# Nanobody substitutions against a Roseomonas mucosa integrase DNA-binding domain-containing protein

The binder covers a surface of strands, loops and helices, where exposed backbone and hydrophobic side chains lie among charged residues. This surface belongs to an integrase DNA-binding domain-containing protein from Roseomonas mucosa.

Target sequence: MKVRALLAKGEAKRTSDGGNLYLVVTGPETGNWALRYMREGKAREMGLGAAVLDGRGAGLTLAEARDEAARLVRILRDGGDPLAVWIGME

Starting nanobody (VHH): QVQLQESGGGLVQAGDSLRLSCTTSGSIRNIIADGWFRQAPGEEREFGASIFWLGETEYADSVKGRFTISRDNAKNTVYLQMNSLKAEDTAVYYCAALANRLGLGGPYEIYWGQGTQVTVSS

Every complex here is a computed model, and every outcome is a prediction drawn from such models. Numbering runs sequentially along each chain and follows no antibody scheme. Substitutions are always in the binder, whose binding loops are CDR1, CDR2 and CDR3. Each design is built on and compared with the incumbent, the best design so far.

## Design 1

The substitutions are p.Ile28Arg in CDR1, p.Phe52His in CDR2 and p.Tyr108Leu in CDR3. Ile28 grazes target Ala58, Phe52 rests against target Leu83 and Trp86, and Tyr108 hydrogen-bonds to target Glu68.

The combination is computed to be strongly unfavorable, and no reliable pose emerges. Removing a hydroxyl and making a hydrophobic contact more polar could both hurt, but the effects cannot be separated.

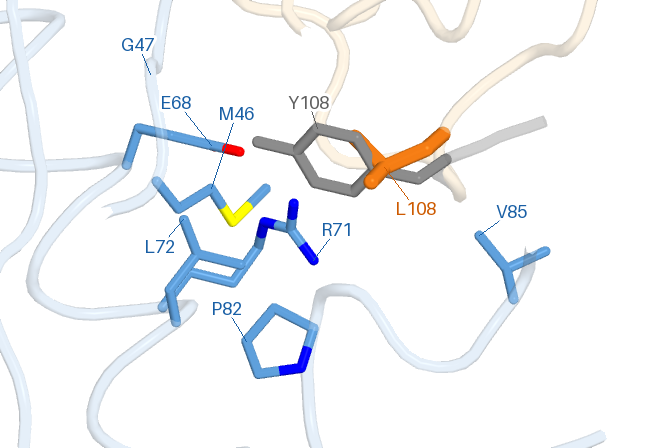
The p.Tyr108Leu site near target Glu68, Arg71 and Leu72, with the old side chain gray, the new one orange and target residues blue. The close-ups each come from a single predicted structure, whose polar contacts are dashed; the discussion ignores those that don't recur across predictions.

## Design 2

This design combines p.Arg29Ala, p.Glu56Asp and p.Gly105Arg. Arg29 in CDR1 hydrogen-bonds to the backbone of target Gly59, lies against Leu60 and forms a salt bridge with Glu64. Binder Glu56 in CDR2 has no steady partner, while Gly105 in CDR3 brushes target Glu68 and Arg71.

By the score, the design is inferior. Its placement is uncertain, although losing the arginine's contacts is a plausible cost.

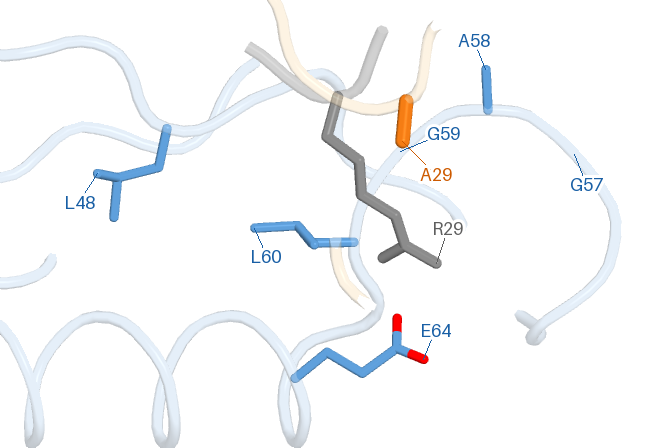
The p.Arg29Ala site beside target Gly59, Leu60 and Glu64.

## Design 3

In CDR2, p.Ser50Met replaces a serine that sits against target Trp86 and hydrogen-bonds to Glu90.

The result is far inferior by the score, with no dependable pose. Methionine lacks the hydroxyl and probably needs more room than the tryptophan leaves.

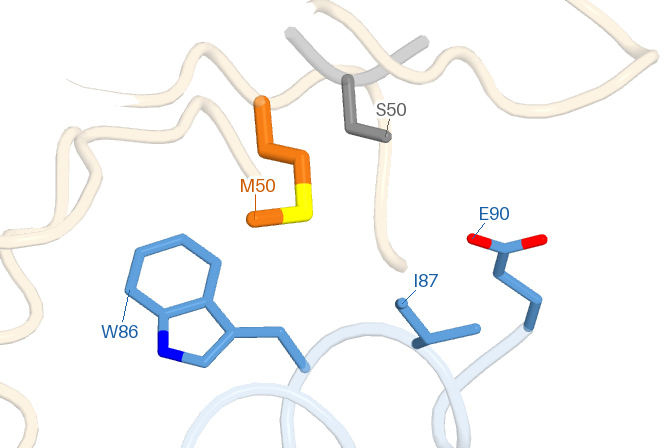
Target Trp86, Ile87 and Glu90 around p.Ser50Met.

## Design 4

With p.Tyr108Asp, an acid replaces the tyrosine that hydrogen-bonds to target Glu68.

This is computed to be unfavorable. The new contacts are unresolved, but aspartate is probably too short to keep that bond and may be repelled by the glutamate.

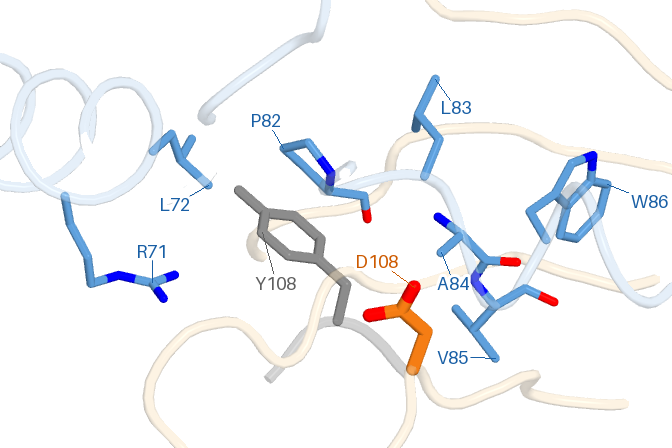
The p.Tyr108Asp variant laid onto the incumbent's pose, near target Arg71, Leu72 and Val85.

## Design 5

Here p.Arg29Ala stands alone, removing the side chain that reaches target Gly59, Leu60 and Glu64.

The design is inferior by the score and cannot be placed reliably. This substitution is therefore costly even without its companions from design 2, presumably because a methyl group has neither arginine's reach nor its hydrogen-bond donors.

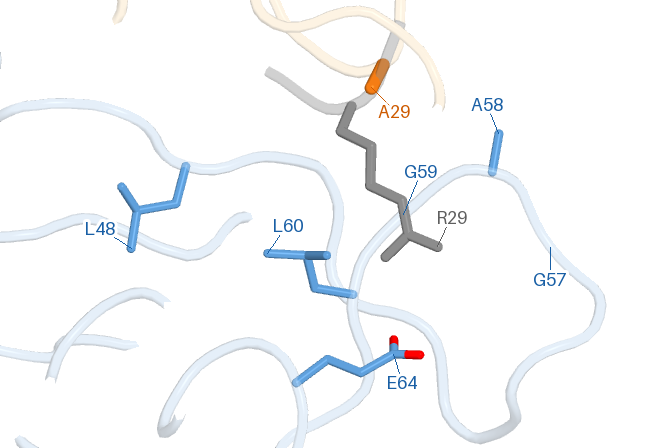
Target Ala58, Gly59, Leu60 and Glu64 around p.Arg29Ala.

## Design 6

The substitutions are p.Ser50Asn, p.Glu56Ala and p.Ala96Thr. Ser50 and CDR3 residue Ala96 both touch target Trp86, and the serine also hydrogen-bonds to target Glu90. Binder Glu56 makes no lasting contact.

Together they are computed to be unfavorable, and the pose is unsettled. Two small residues grow beside the tryptophan, which suggests crowding, though no single substitution can be blamed.

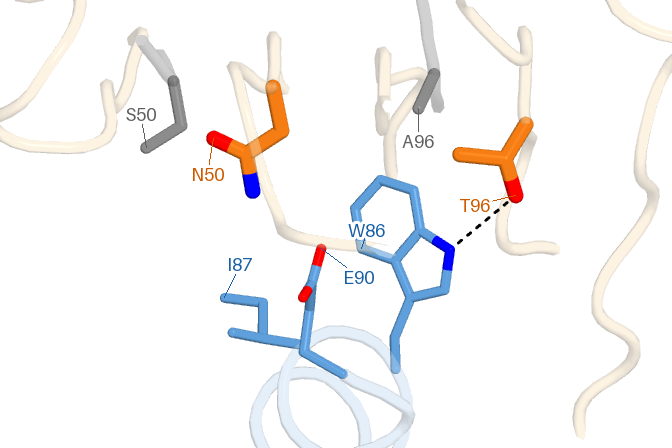
The p.Ser50Asn and p.Ala96Thr sites with target Trp86, Ile87 and Glu90.

## Design 7

In CDR1, p.Gly35Asn adds a side chain where glycine only skims target Trp86.

The design is far inferior by the score and yields no trustworthy pose. Asparagine may not fit the available space, or it may disturb the nanobody's own packing.

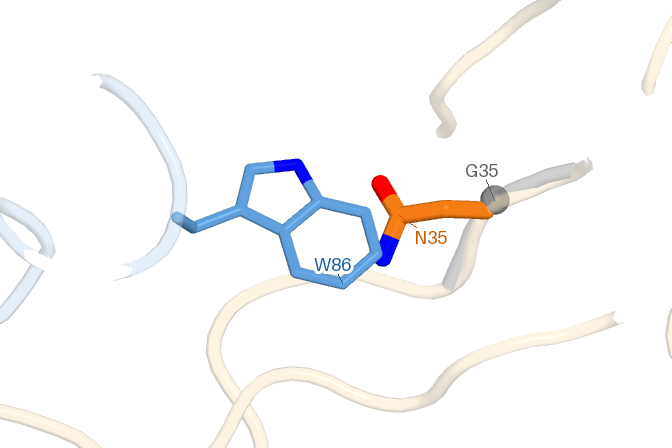
The p.Gly35Asn variant laid onto the incumbent's pose beside target Trp86.

## Design 8

The substitution p.Ala96Val enlarges the alanine lying against target Trp86.

It is computed to be strongly unfavorable, leaving the binding geometry undetermined. Valine, like the threonine in design 6, branches close to the backbone, and both results are consistent with a space suited to a methyl group.

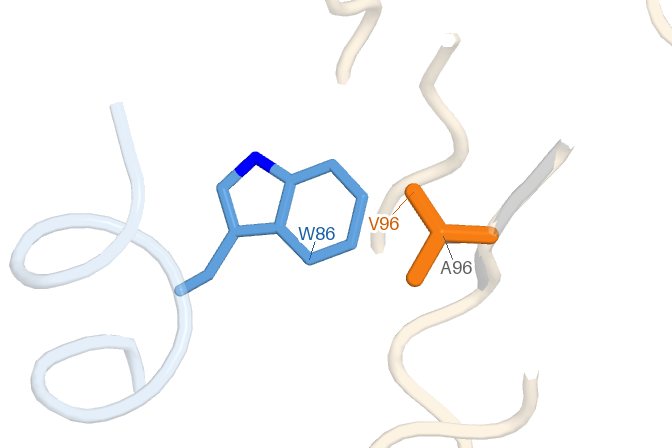
Target Trp86 with the p.Ala96Val variant superposed on the incumbent's pose.

## Design 9

This design joins p.Asn30Trp in CDR1 with p.Ala97Met and p.Leu102Ala in CDR3. Asn30 touches target Leu48 and hydrogen-bonds to its backbone. Binder Ala97 grazes target Trp86, and binder Leu102 has no steady contact.

The set is computed to be favorable, and all three substitutions pass into the new incumbent. Trp30 spreads over target Asn32, Gly47, Leu48, Gly49 and Ala50, hydrogen-bonding to the Gly47 backbone. Binder Met97 and Ala102 add no contacts. Elsewhere, Tyr108 gains packing against target Met46, and Arg29 loses its salt bridge to target Glu64. A flat indole plausibly suits a strand whose glycines leave the backbone exposed, but this design does not isolate it.

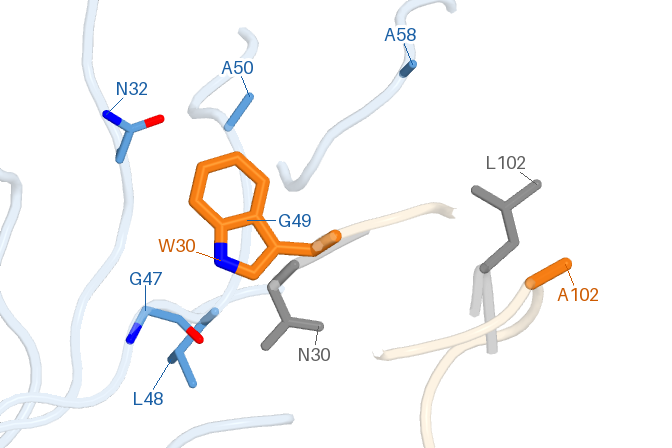
The p.Asn30Trp and p.Leu102Ala sites with target Asn32, Gly47, Leu48 and Gly49.

## Design 10

In CDR1, p.Asp34Thr replaces an aspartate that scarcely reaches target Trp86.

The design is about level by the score, so the incumbent stays. Threonine makes the same marginal contact, suggesting that the charge here matters little.

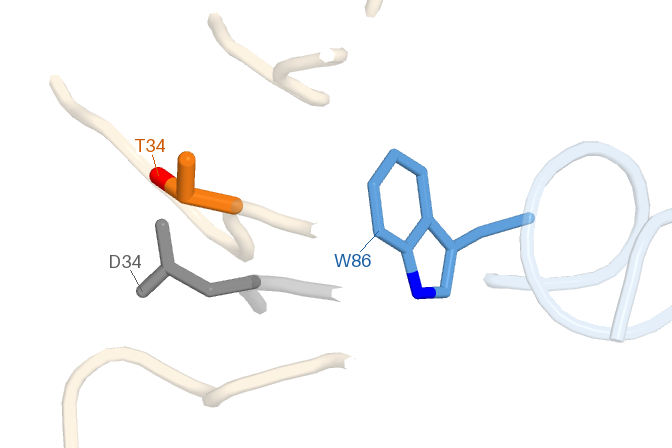
The p.Asp34Thr site beside target Trp86.

## Design 11

The substitution p.Leu54Phe changes a CDR2 leucine that leans on target Glu45.

The design is superior by the score and becomes the incumbent. Phe54 keeps that contact and adds target Val24, Asn32, Ala34 and Gly47, while binder Glu58 gains a salt bridge to target Lys42. The broad ring probably covers the face of these strands more fully than leucine can.

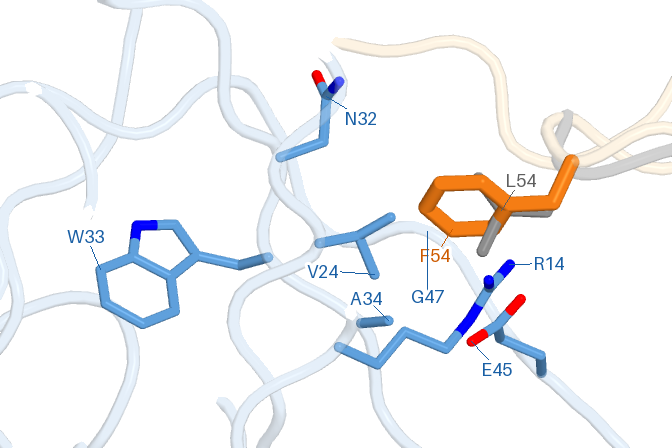
Target Val24, Asn32, Ala34, Glu45 and Gly47 around p.Leu54Phe.

## Design 12

Here p.Ala33Ser accompanies p.Leu98Pro and p.Tyr108His. Ala33 in CDR1 and Leu98 in CDR3 touch target Trp86. Binder Tyr108 lies against target Met46 and Leu72 and hydrogen-bonds to Glu68.

The combination is computed to be strongly unfavorable, and the pose shifts. Ser33 and Pro98 still meet the tryptophan, but His108 has no steady partner. Trp30 loses its packing against target Leu48 and Gly49, and binder Phe47 leaves target Glu90, although Arg29 gains hydrogen bonds to target Gly55 and Gly59. The lost tyrosine or a proline-constrained loop could underlie the shift, and the serine cannot be excluded.

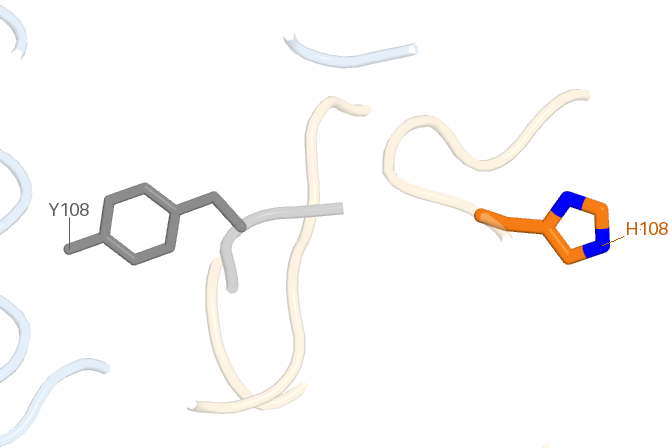
The p.Tyr108His site, with the old binder laid onto the new pose and no target residue close enough to draw.

## Design 13

The reversion p.Trp30Asn removes the ring that covers target Asn32 and Gly47 through Gly49.

By the score, it is inferior. Asn30 hydrogen-bonds to the backbone of target Gly47, Leu48 and Gly49 and rests against the latter two. Binder Phe37, Glu58 and Leu104 lose contacts with target Trp86, Arg44 and Leu60, respectively. This isolates a benefit of tryptophan, whose broad surface seems to outweigh asparagine's extra hydrogen bonds.

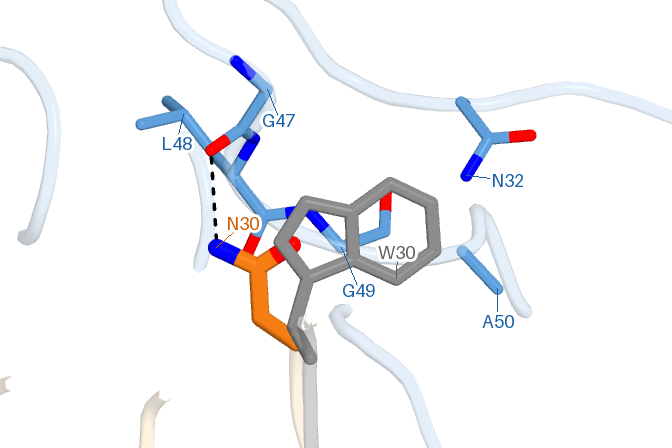
The p.Trp30Asn site with target Asn32 and Gly47 through Ala50.

## Design 14

In CDR2, p.Glu58Tyr replaces a glutamate that forms salt bridges with target Lys42 and Arg44 while sitting near the like-charged Glu90.

The substitution is computed to be strongly unfavorable, and no convincing pose results. Losing the salt bridges while adding bulk probably costs more than any relief from repulsion.

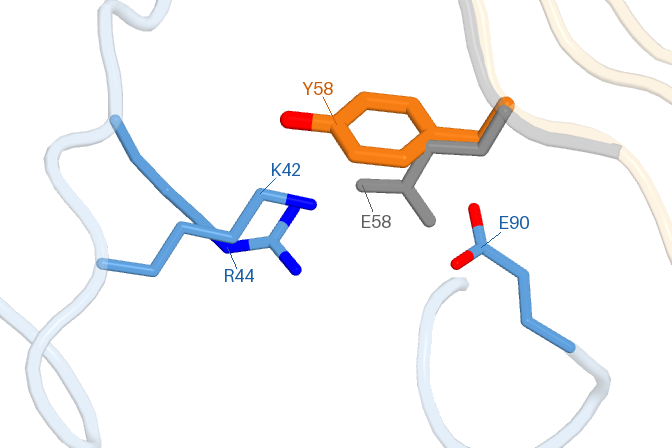
The p.Glu58Tyr variant laid onto the incumbent's pose, with target Lys42, Arg44 and Glu90.

## Design 15

With p.Ile110Tyr, an aromatic ring replaces the CDR3 isoleucine nestled against target Val85, Trp86 and Met89.

The design is far inferior by the score, and its contacts cannot be assigned. Tyrosine may be too long, or its tip too polar, for this hydrophobic helix face.

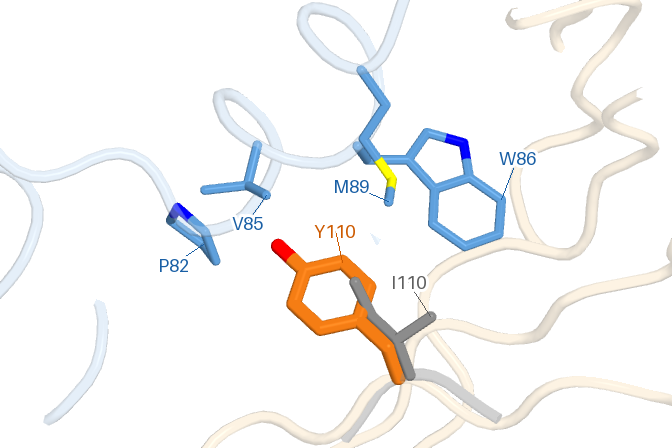
Target Pro82, Val85, Trp86 and Met89 around p.Ile110Tyr.

## Design 16

The reversion p.Met97Ala shortens a side chain that only brushes target Trp86.

It is computed to be favorable and is carried forward. Alanine touches the tryptophan just as lightly. Binder Leu104 trades target Leu60 for Glu68, and binder Phe37 and Phe52 lose their packing against target Trp86. These contacts do not explain the gain, but the result suggests that design 9 advances despite its methionine.

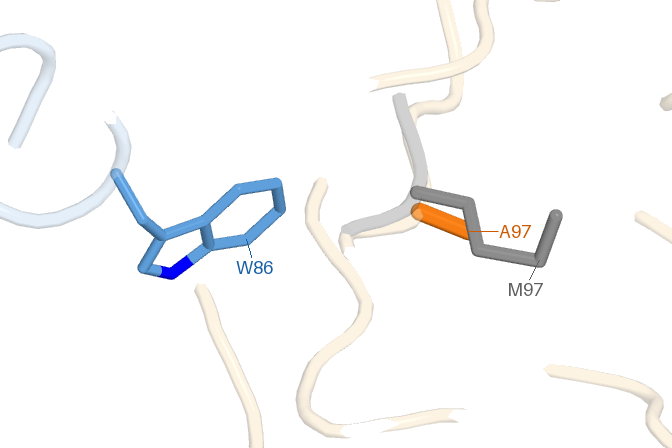
The p.Met97Ala site beside target Trp86.

## Design 17

The substitutions are p.Arg29Ser, p.Trp30Asn and p.Gly105Arg. Arg29 now touches target Ala58 and hydrogen-bonds to its backbone. Trp30 bonds to the backbone of target Gly47 and covers Leu48, Gly49 and Leu60. The backbone of binder Gly105 hydrogen-bonds to target Glu68.

By the score, this design is far inferior, and it has no reliable pose. Shrinking both CDR1 residues probably contributes, given designs 5 and 13, while the effect of Arg105 remains unseparated.

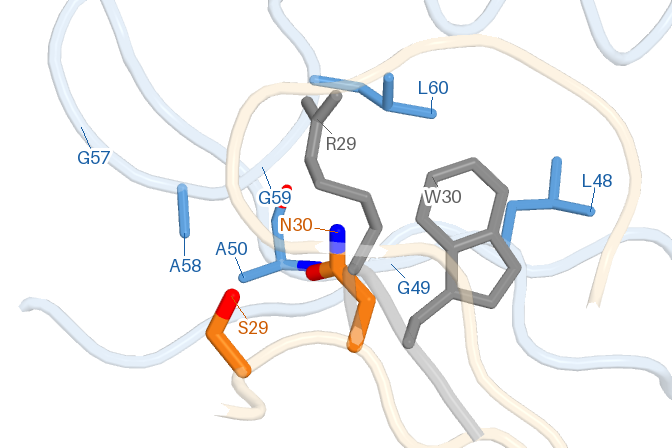
The p.Trp30Asn and p.Arg29Ser sites with target Leu48, Gly49, Ala58 and Leu60.

## Design 18

In CDR1, p.Ile32Tyr replaces an isoleucine resting on target Met46.

The substitution is computed to be strongly unfavorable. Tyr32 keeps that contact, both it and Trp30 gain packing against target Gly47, and Phe52 regains target Trp86. However, Arg29 loses its hydrogen bond to target Ala58, Trp30 leaves target Leu60, and Glu58 loses its salt bridge to target Lys42. The larger ring may push the loops away from more useful interactions.

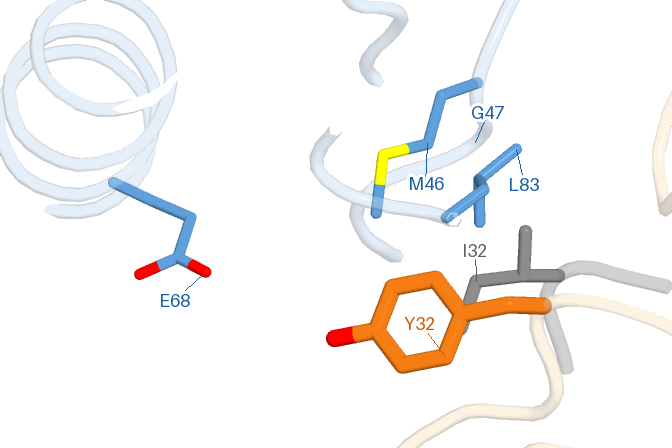
Target Met46, Gly47, Glu68 and Leu83 around p.Ile32Tyr.

## The final incumbent and the target's preferences

Design 16 is the overall best, carrying p.Asn30Trp, p.Leu54Phe and p.Leu102Ala, the last of which is never tested alone. It is far superior to the start by the score, and its interface is predicted with moderate confidence.

Final sequence: QVQLQESGGGLVQAGDSLRLSCTTSGSIRWIIADGWFRQAPGEEREFGASIFWFGETEYADSVKGRFTISRDNAKNTVYLQMNSLKAEDTAVYYCAALANRAGLGGPYEIYWGQGTQVTVSS

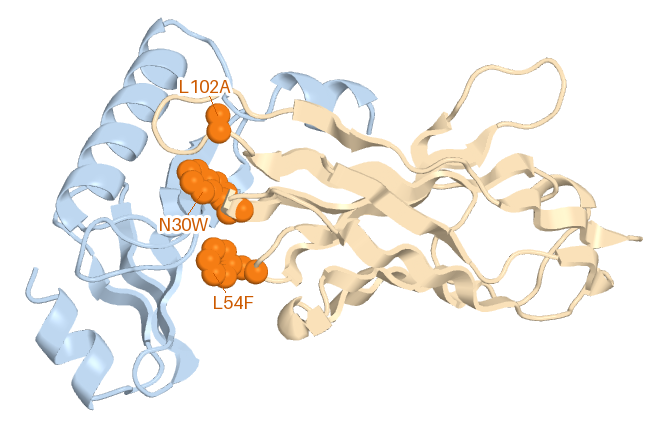
The whole final complex, with the target pale blue, the binder pale orange and side chains that differ from the start as orange spheres.

On the target's strands, the predictions favor broad aromatic side chains: binder Trp30 along target Gly47 through Gly49, and binder Phe54 over target Val24, Asn32 and Ala34. Around target Trp86 they favor small binder residues, namely Gly35, Ser50 and Ala96, with Ala97 preferred to methionine and aliphatic Ile110 against the helix.

The favored polar contacts come from binder Arg29 reaching the target loop around Ala58, binder Glu58 pairing with target Lys42, and binder Tyr108 hydrogen-bonding to target Glu68 while lying against Met46 and Leu72.

The predictions disfavor removing those polar anchors, enlarging the small residues around target Trp86, or putting tyrosine in place of binder Ile32 or Ile110. Added bulk appears useful where it can lie flat on the strands, and costly where the fit is already close.